User: An arginine on one helix of the target, an R3H domain protein from Candidatus Woesebacteria, meets two loops of my nanobody at once.

The target is: MTEEKVTVKLENFLEEYFKLIELEVTFNVVEEVEVVKVNLKTDGDVAGLLIGAKGKNIYSFQRLLNIIFNREEGQKNIVVNVDDWREKEEDRLEELARKTADHVKETGQPQNLYNLSASQRRIIHTFLAEFEGIKTESQGEGDERFLVVSAS

The starting nanobody is: QVQLQESGGGLVQAGGSLRLSCAASGSGVFIIDAGWYRQAPGKEREFVAGITELGRTTYADSVKGRFTISRDNAKNTVYLQMNSLKPEDTAVYYCAVGVDGDDDESSLPGGWDGYWGQGTQVTVSS

Backbone model:
Amino acid sequence: MTEEKVTVKLENFLEEYFKLIELEVTFNVVEEVEVVKVNLKTDGDVAGLLIGAKGKNIYSFQRLLNIIFNREEGQKNIVVNVDDWREKEEDRLEELARKTADHVKETGQPQNLYNLSASQRRIIHTFLAEFEGIKTESQGEGDERFLVVSAS
Amino acid sequence: QVQLQESGGGLVQAGGSLRLSCAASGSGVFIIDAGWYRQAPGKEREFVAGITELGRTTYADSVKGRFTISRDNAKNTVYLQMNSLKPEDTAVYYCAVGVDGDDDESSLPGGWDGYWGQGTQVTVSS
Repeated sequence: MTEEKVTVKLENFLEEYFKLIELEVTFNVVEEVEVVKVNLKTDGDVAGLLIGAKGKNIYSFQRLLNIIFNREEGQKNIVVNVDDWREKEEDRLEELARKTADHVKETGQPQNLYNLSASQRRIIHTFLAEFEGIKTESQGEGDERFLVVSAS
Repeated sequence: QVQLQESGGGLVQAGGSLRLSCAASGSGVFIIDAGWYRQAPGKEREFVAGITELGRTTYADSVKGRFTISRDNAKNTVYLQMNSLKPEDTAVYYCAVGVDGDDDESSLPGGWDGYWGQGTQVTVSS
């Protein structure tokens, strides 16, 4: 009747998961006000594997944990991070967006940004939404989808 | 399958307030980032507010200080609190949400790279 805390369930799962796939990953699980954070720490090669191209692996893993453990109404969403990758990635994307917008303003010519995930493109959409004279639009499909930054 | 339910629109006098809601549902679905857009008759859809997964918010200049985007992750819901409404805020308001794992979903020109609500009418009378 009484349920084990989701943080304990997550810790037990993660211990067995990384043991089974034979990856050297340390972790902690912290319940915060809005979310449950799963913080993974590891060395560079393993970090790249856990994150994957354009964050595909880290977001897929996050979705898996939510499907397994976030099944009841009122449960907090689970957010996965590897070291400080999410924070660094957001900073990188903001700098890319700023440079791209400056270039568009200087030249008047649209610029296309490739090799971004949907969530990465949305970060750029959000950041550039404050910029006057700049508009953004995603085009294309699948892995070929790209973000157009243009003068408006 | 992702389903969005928008609510909270309506008619309000200038100076009034409204709170828009956008709730996402579906097995294993949760919002990771979101935005609100609006479209007045005869105009293009324009950005109103956005919130990233890490909680960073952005606003169009025309609504800064009056509108607040927020989310309740436990309810899988995004809100737009609209205060000090003006007649020029009259528009159909659309939520746009990103969910985890939906990398190749539909997009609209000038909008989020994710899912869109059906829109809710906000009318501000003088």

Model: That is the target's Arg122, which touches binder Asp33 in CDR1 and Trp112 and Asp113 in CDR3. Numbering is sequential along each chain. Every structure and binding effect here is computed, not measured. Each round's substitutions are made in the parent, the best binder so far.

User: How would you categorise threonine in place of Gly50, glutamate in place of Asp100 and aspartate in place of Gly111?

Model: Affinity-neutral, by prediction, so the parent stays. In CDR2, Thr50 rests against target Thr126, but binder Thr58 loses that packing. In CDR3, Glu100 still touches target Arg63 without the old hydrogen bonds, and Asp111 keeps the backbone bond to target His125.

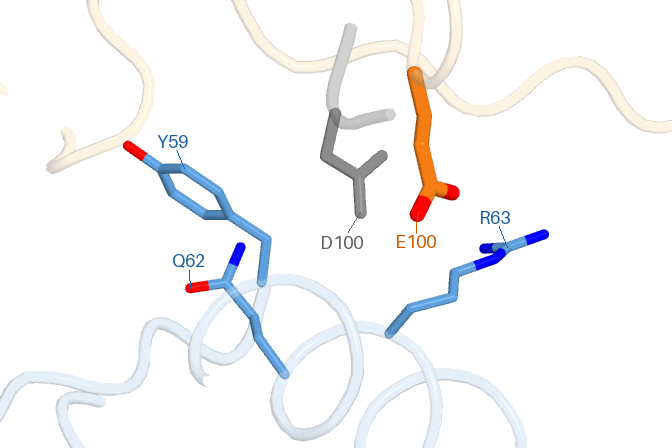
Glutamate in place of Asp100 beside Tyr59, Gln62 and Arg63, with old side chains gray, new ones orange and target residues blue. Each close-up shows one of several predicted models, with close polar atoms joined by dashes; the text goes by what most predictions agree on, which may be fewer bonds.

User: With lysine in place of Arg56 and serine in place of Thr58, is the binder stronger or weaker?

Model: Neither; predicted binding is comparable, and neither is kept. Both CDR2 substitutions preserve the chemistry. Lysine retains the salt bridge to target Glu94 and adds one to Glu90, while serine's hydroxyl still bonds to the backbone of target Thr126.

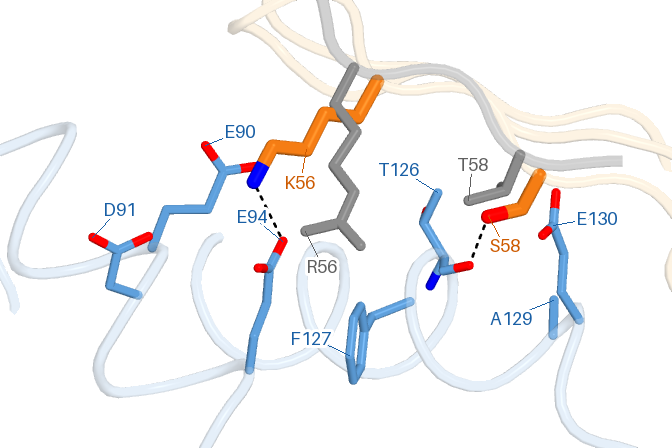
Lysine in place of Arg56 and serine in place of Thr58, near target Glu90, Glu94, Thr126 and Glu130.

User: Could threonine in place of Phe30 and asparagine in place of Asp33 boost binding?

Model: No, predicted binding stays level, and the parent stands. Phe30 in CDR1 covers target Gln62, Asn66 and Asn77, whereas threonine reaches only Asn77. Asn33 trades the salt bridge with target Arg122 for a hydrogen bond. Neither the ring nor the charge seems essential.

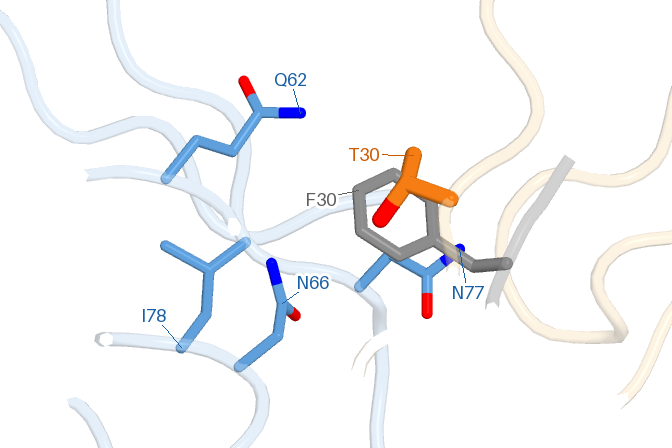
Threonine in place of Phe30, near target Gln62, Asn66 and Asn77.

User: Is the binder improved by lysine in place of Gly98 and leucine in place of Glu105?

Model: It appears not; predicted binding is far worse, and both are dropped. The original CDR3 residues only graze target Arg122 and Arg145, respectively. The variant has no reliable modelled arrangement, so contacts cannot explain the loss, though added bulk and lost negative charge plausibly suit those arginines poorly.

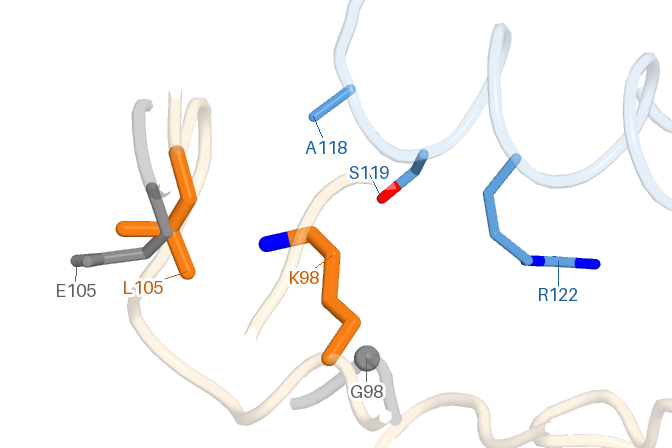
Lysine in place of Gly98 and leucine in place of Glu105, with target Ala118, Ser119 and Arg122.

User: After glutamate in place of Asp104 and tyrosine in place of Pro109, does it bind more or less tightly?

Model: Apparently neither; modelled binding is about the same, so the parent remains. In CDR3, position 104 gives up packing on target Gly142 and only brushes Ala118. Proline hardly reaches target Glu137, and the tyrosine ring finds no lasting partner.

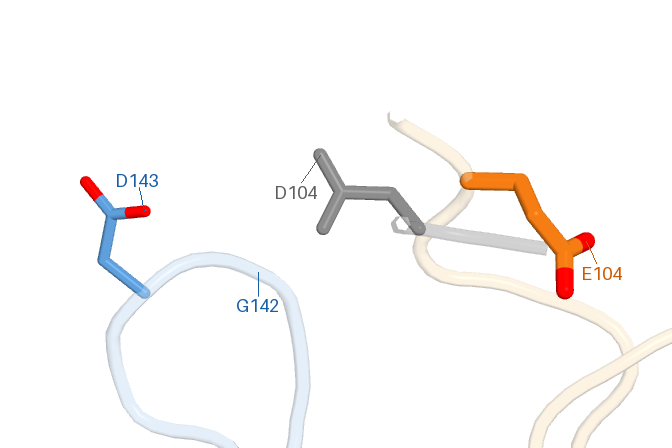
Glutamate in place of Asp104, near target Gly142 and Asp143.

User: Which category fits asparagine in place of Phe30 with glutamate in place of Leu108?

Model: Affinity-enhancing, by prediction, and this becomes the parent. Asn30 gives up the ring's broad coverage but hydrogen-bonds to target Asn77, a natural pairing of amides. In CDR3, Leu108 has no stable contact, while glutamate just reaches the oppositely charged target Arg145. Either substitution could be responsible.

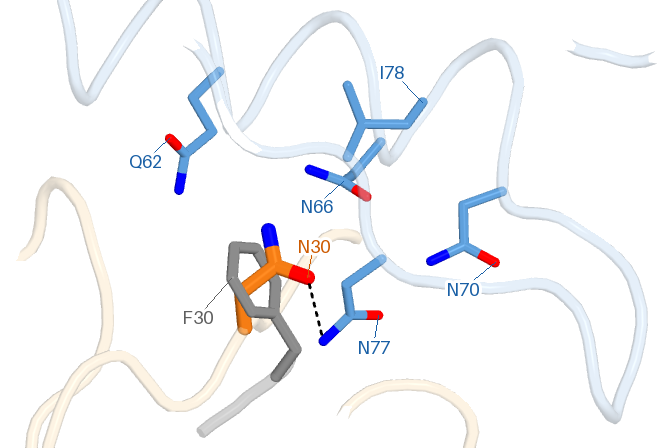
Asparagine in place of Phe30, near target Gln62, Asn66, Asn77 and Ile78.

User: Stronger or weaker with valine in place of Thr58 and asparagine in place of Gly111?

Model: Stronger, as modelled, and both carry forward. Valine has threonine's branched shape and still sits against target Thr126 and Glu130, so the lost hydroxyl bond seems dispensable. Asn111 leans on target His125 instead of bonding through its backbone. CDR3 also gains contacts with target Ala118, Glu137 and Glu141, which may contribute.

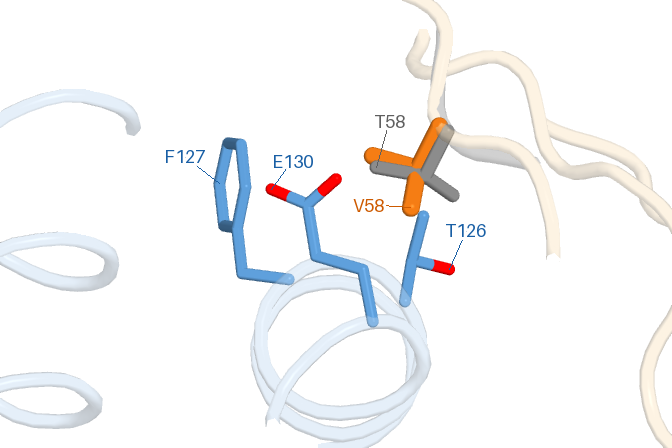
Valine in place of Thr58, near target Thr126, Phe127 and Glu130.

User: Might arginine in place of Ser27 and histidine in place of Asp33 strengthen binding?

Model: No, it is expected to stay level, and neither is kept. In CDR1, Arg27 skims target Arg63 and Ile67 just as serine does. His33 loses the salt bridge but hydrogen-bonds to target Arg122 and spreads onto Ser119 and Ile123, perhaps an even trade.

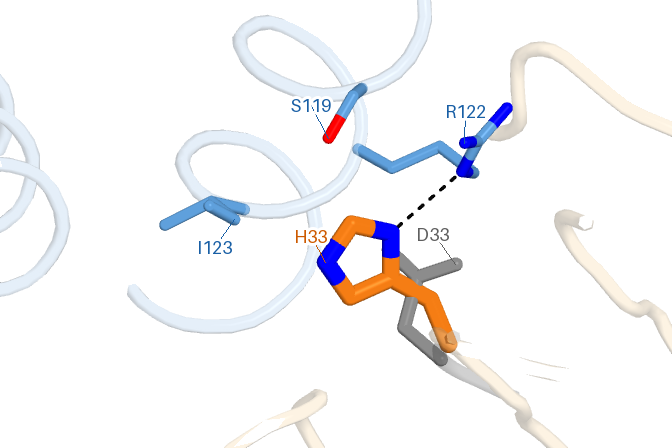
Histidine in place of Asp33, near target Ser119, Arg122 and Ile123.

User: Do alanine in place of Thr52, histidine in place of Asp100 and tyrosine in place of Asn111 improve it?

Model: It appears not; predicted binding falls sharply, so the parent stays. Alanine in CDR2 lacks the hydroxyl that bonds to target Glu90, and it loses Phe127 too. His100 keeps a bond to target Gln62 but leaves Tyr59, and Tyr111 scarcely meets target His125. The three losses cannot be weighed separately.

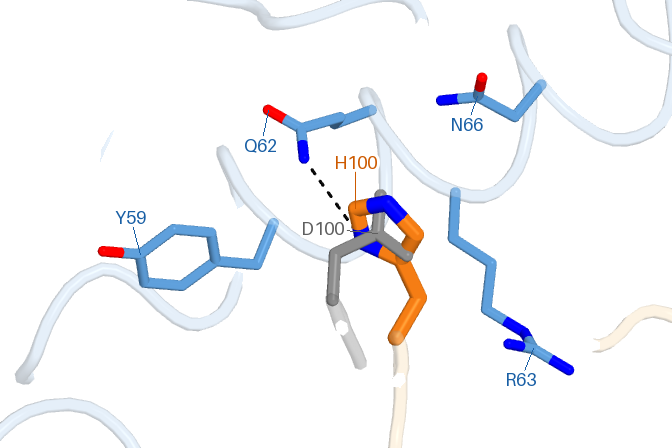
Histidine in place of Asp100, near target Tyr59, Gln62 and Arg63.

User: Is binding tighter or looser after aspartate in place of Leu54 and aspartate in place of Pro109?

Model: Looser, the predictions suggest, and both are discarded. Leu54 in CDR2 lies across target Arg86, Glu87 and Glu90; aspartate loses all three, perhaps repelled by the glutamates. Asp109 gains a salt bridge to target Arg145 but puts its charge beside Glu137, where proline simply packs.

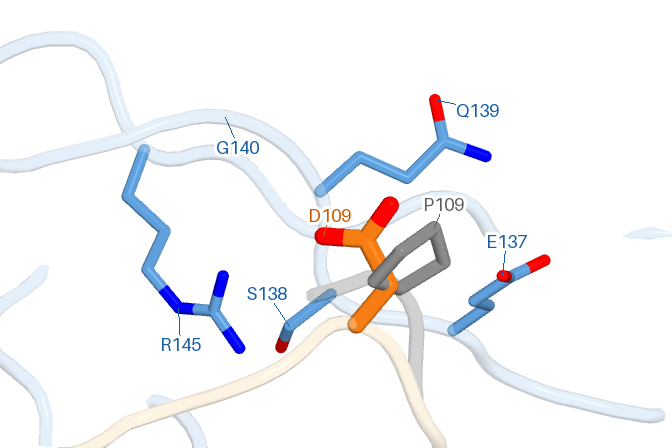
Aspartate in place of Pro109, near target Glu137, Gln139 and Arg145.

User: How would you class aspartate in place of Val29, tyrosine in place of Glu53 and glutamate in place of Asp113?

Model: Affinity-reducing, by prediction; none is kept. Glu113 preserves the salt bridges to target Arg121 and Arg145, and position 29 has little contact either way. The likelier cause is in CDR2, where Tyr53 touches target Val79 and Arg86 but forfeits glutamate's salt bridge to Arg86 and hydrogen bond to Tyr59.

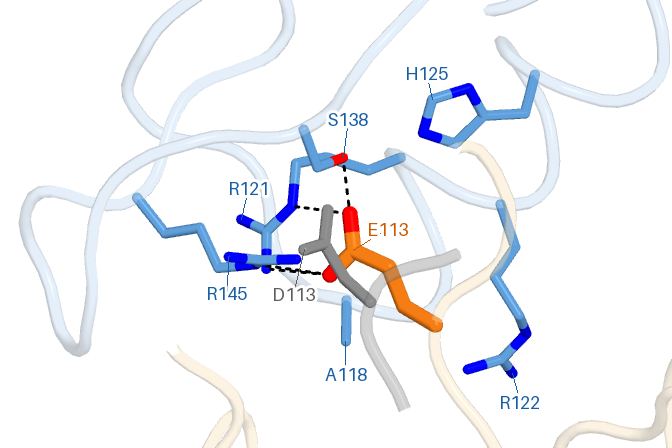
Glutamate in place of Asp113, near target Arg121, Arg122, Ser138 and Arg145.

User: Would valine in place of Ile32, leucine in place of Gly98 and leucine in place of Gly101 make it stronger or weaker?

Model: Much weaker, as modelled, so the parent holds. The shorter Val32 withdraws from target Tyr59, and Leu101 only brushes target Arg63. Leu98 gains packing on target Ala118, Ser119 and Arg122, yet binder Asp104 loses its hold on the target, including a salt bridge to Arg121. CDR3 may need its glycines for room or flexibility.

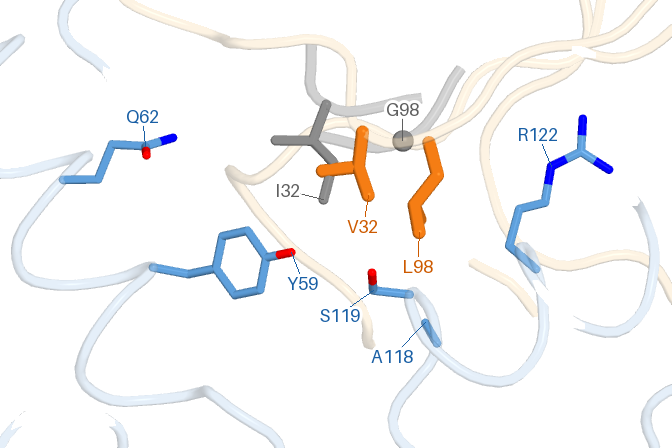
Valine in place of Ile32 and leucine in place of Gly98, near target Tyr59, Ala118, Ser119 and Arg122.

User: Could aspartate in place of Asn30 and aspartate in place of Ser107 raise affinity?

Model: No, they are predicted to reduce it, and both are dropped. Asp30 keeps asparagine's contacts with target Asn77. Asp107, like serine, sits against target Glu141, but now two negative charges meet, which may explain the decline.

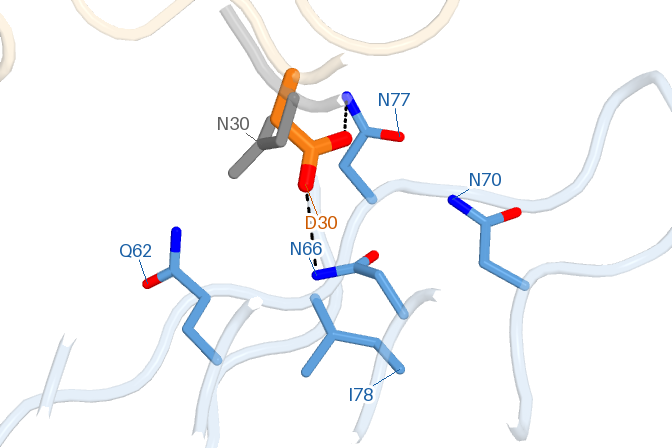
Aspartate in place of Asn30, near target Asn66, Asn77 and Ile78.

User: Is it improved by leucine in place of Asn30 and leucine in place of Asp33?

Model: It appears not; modelled binding worsens, and the parent stays. The leucines pack against target Asn77 and Arg122, respectively, with Leu33 also reaching Ile123 and Thr126. However, the hydrogen bond and salt bridge vanish, and extra nonpolar contact seems a poor exchange beside these polar partners.

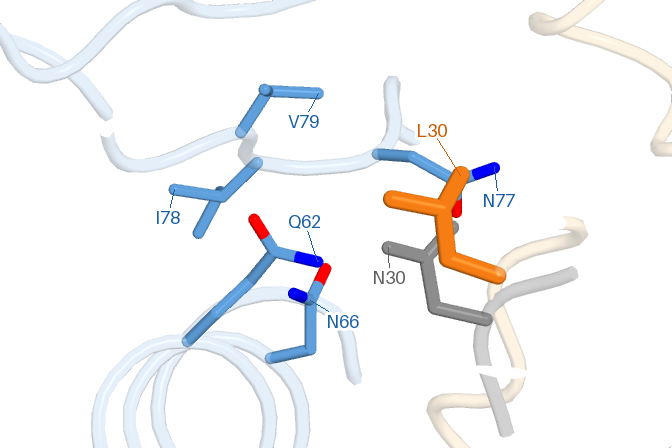
Leucine in place of Asn30, near target Asn77, Ile78 and Val79.

User: After glutamine in place of Ser27 and methionine in place of Ile32, does it hold more or less tightly?

Model: Apparently neither; predicted binding barely moves, so neither is adopted. Gln27 settles against target Ile67, while the flexible Met32 loosens isoleucine's contact with target Tyr59. The two may offset each other.

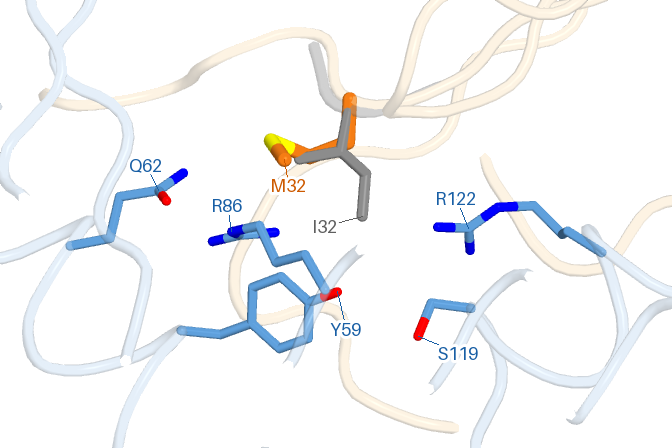
Methionine in place of Ile32, near target Tyr59, Gln62 and Arg86.

User: Where would you put threonine in place of Val99, proline in place of Ser107 and aspartate in place of Trp112?

Model: Affinity-enhancing, by prediction, giving a new parent. Thr99 loses valine's faint contacts, and Asp112 gives up tryptophan's packing on target Arg122. Position 107 leaves target Glu141 and bonds to Arg122 through its backbone. The whole binder shifts, and CDR1 gains hydrogen bonds to target Asn77, Ile78 and Ser119, so the benefit may lie in the new seating rather than any single side chain.

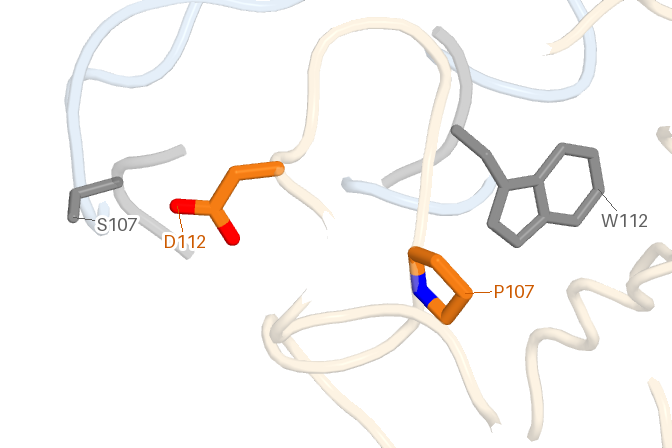
Proline in place of Ser107 and aspartate in place of Trp112, with the old binder laid onto the new pose and no target residue near enough to draw.

User: Stronger or weaker with aspartate in place of Gly28, alanine in place of Glu53 and isoleucine in place of Pro107?

Model: Weaker, as modelled, and none is kept. Ile107 retains the backbone bond to target Arg122. Asp28 touches target Ile67, but CDR1 loses bonds to target Arg63, Asn77 and Ile78. Ala53 makes a backbone bond to target Glu90 but, like tyrosine earlier, forfeits the links to Tyr59 and the charge of Arg86.

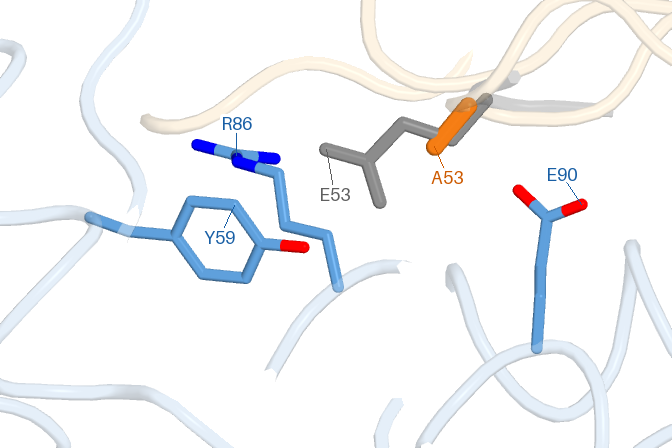
Alanine in place of Glu53, near target Tyr59, Arg86 and Glu90.

User: Which design comes out best?

Model: The one carrying Asn30, Val58, Thr99, Pro107, Glu108, Asn111 and Asp112. It has a confidently modelled interface and far better predicted binding than the start.

Its sequence is: QVQLQESGGGLVQAGGSLRLSCAASGSGVNIIDAGWYRQAPGKEREFVAGITELGRTVYADSVKGRFTISRDNAKNTVYLQMNSLKPEDTAVYYCAVGTDGDDDESPEPGNDDGYWGQGTQVTVSS

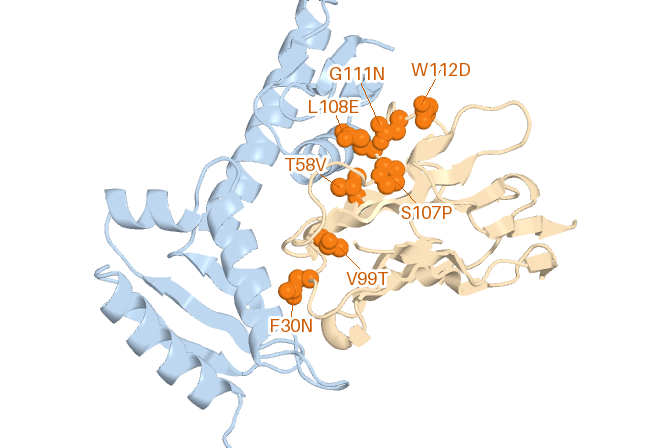
The whole final complex, with the target pale blue, the binder pale orange and side chains that differ from the start as orange spheres.

User: What does this target want from a binder?

Model: The predictions favor acidic and polar partners for its arginines. Binder Asp33 pairs with target Arg122, though asparagine or histidine seems tolerated. Binder Glu53 links target Arg86 and Tyr59, and binder Glu108 ends up bridging target Arg121 and Arg145, the job Asp113 has at the start.

They also favor a neutral amide at binder position 30 for target Asn77 and Ile78. In CDR2, they favor a hydroxyl at 52 for target Glu90, leucine at 54 across Arg86, Glu87 and Glu90, a positive charge at 56 for Glu94, and compact valine at 58 against Thr126 and Glu130.

Since substitutions come in groups, the cautions are inferences. The predictions argue against bulk at binder Gly98, removing the acid at 53, leucines at 30 and 33 together, and aspartates facing the target's glutamates from 54, 107 or 109.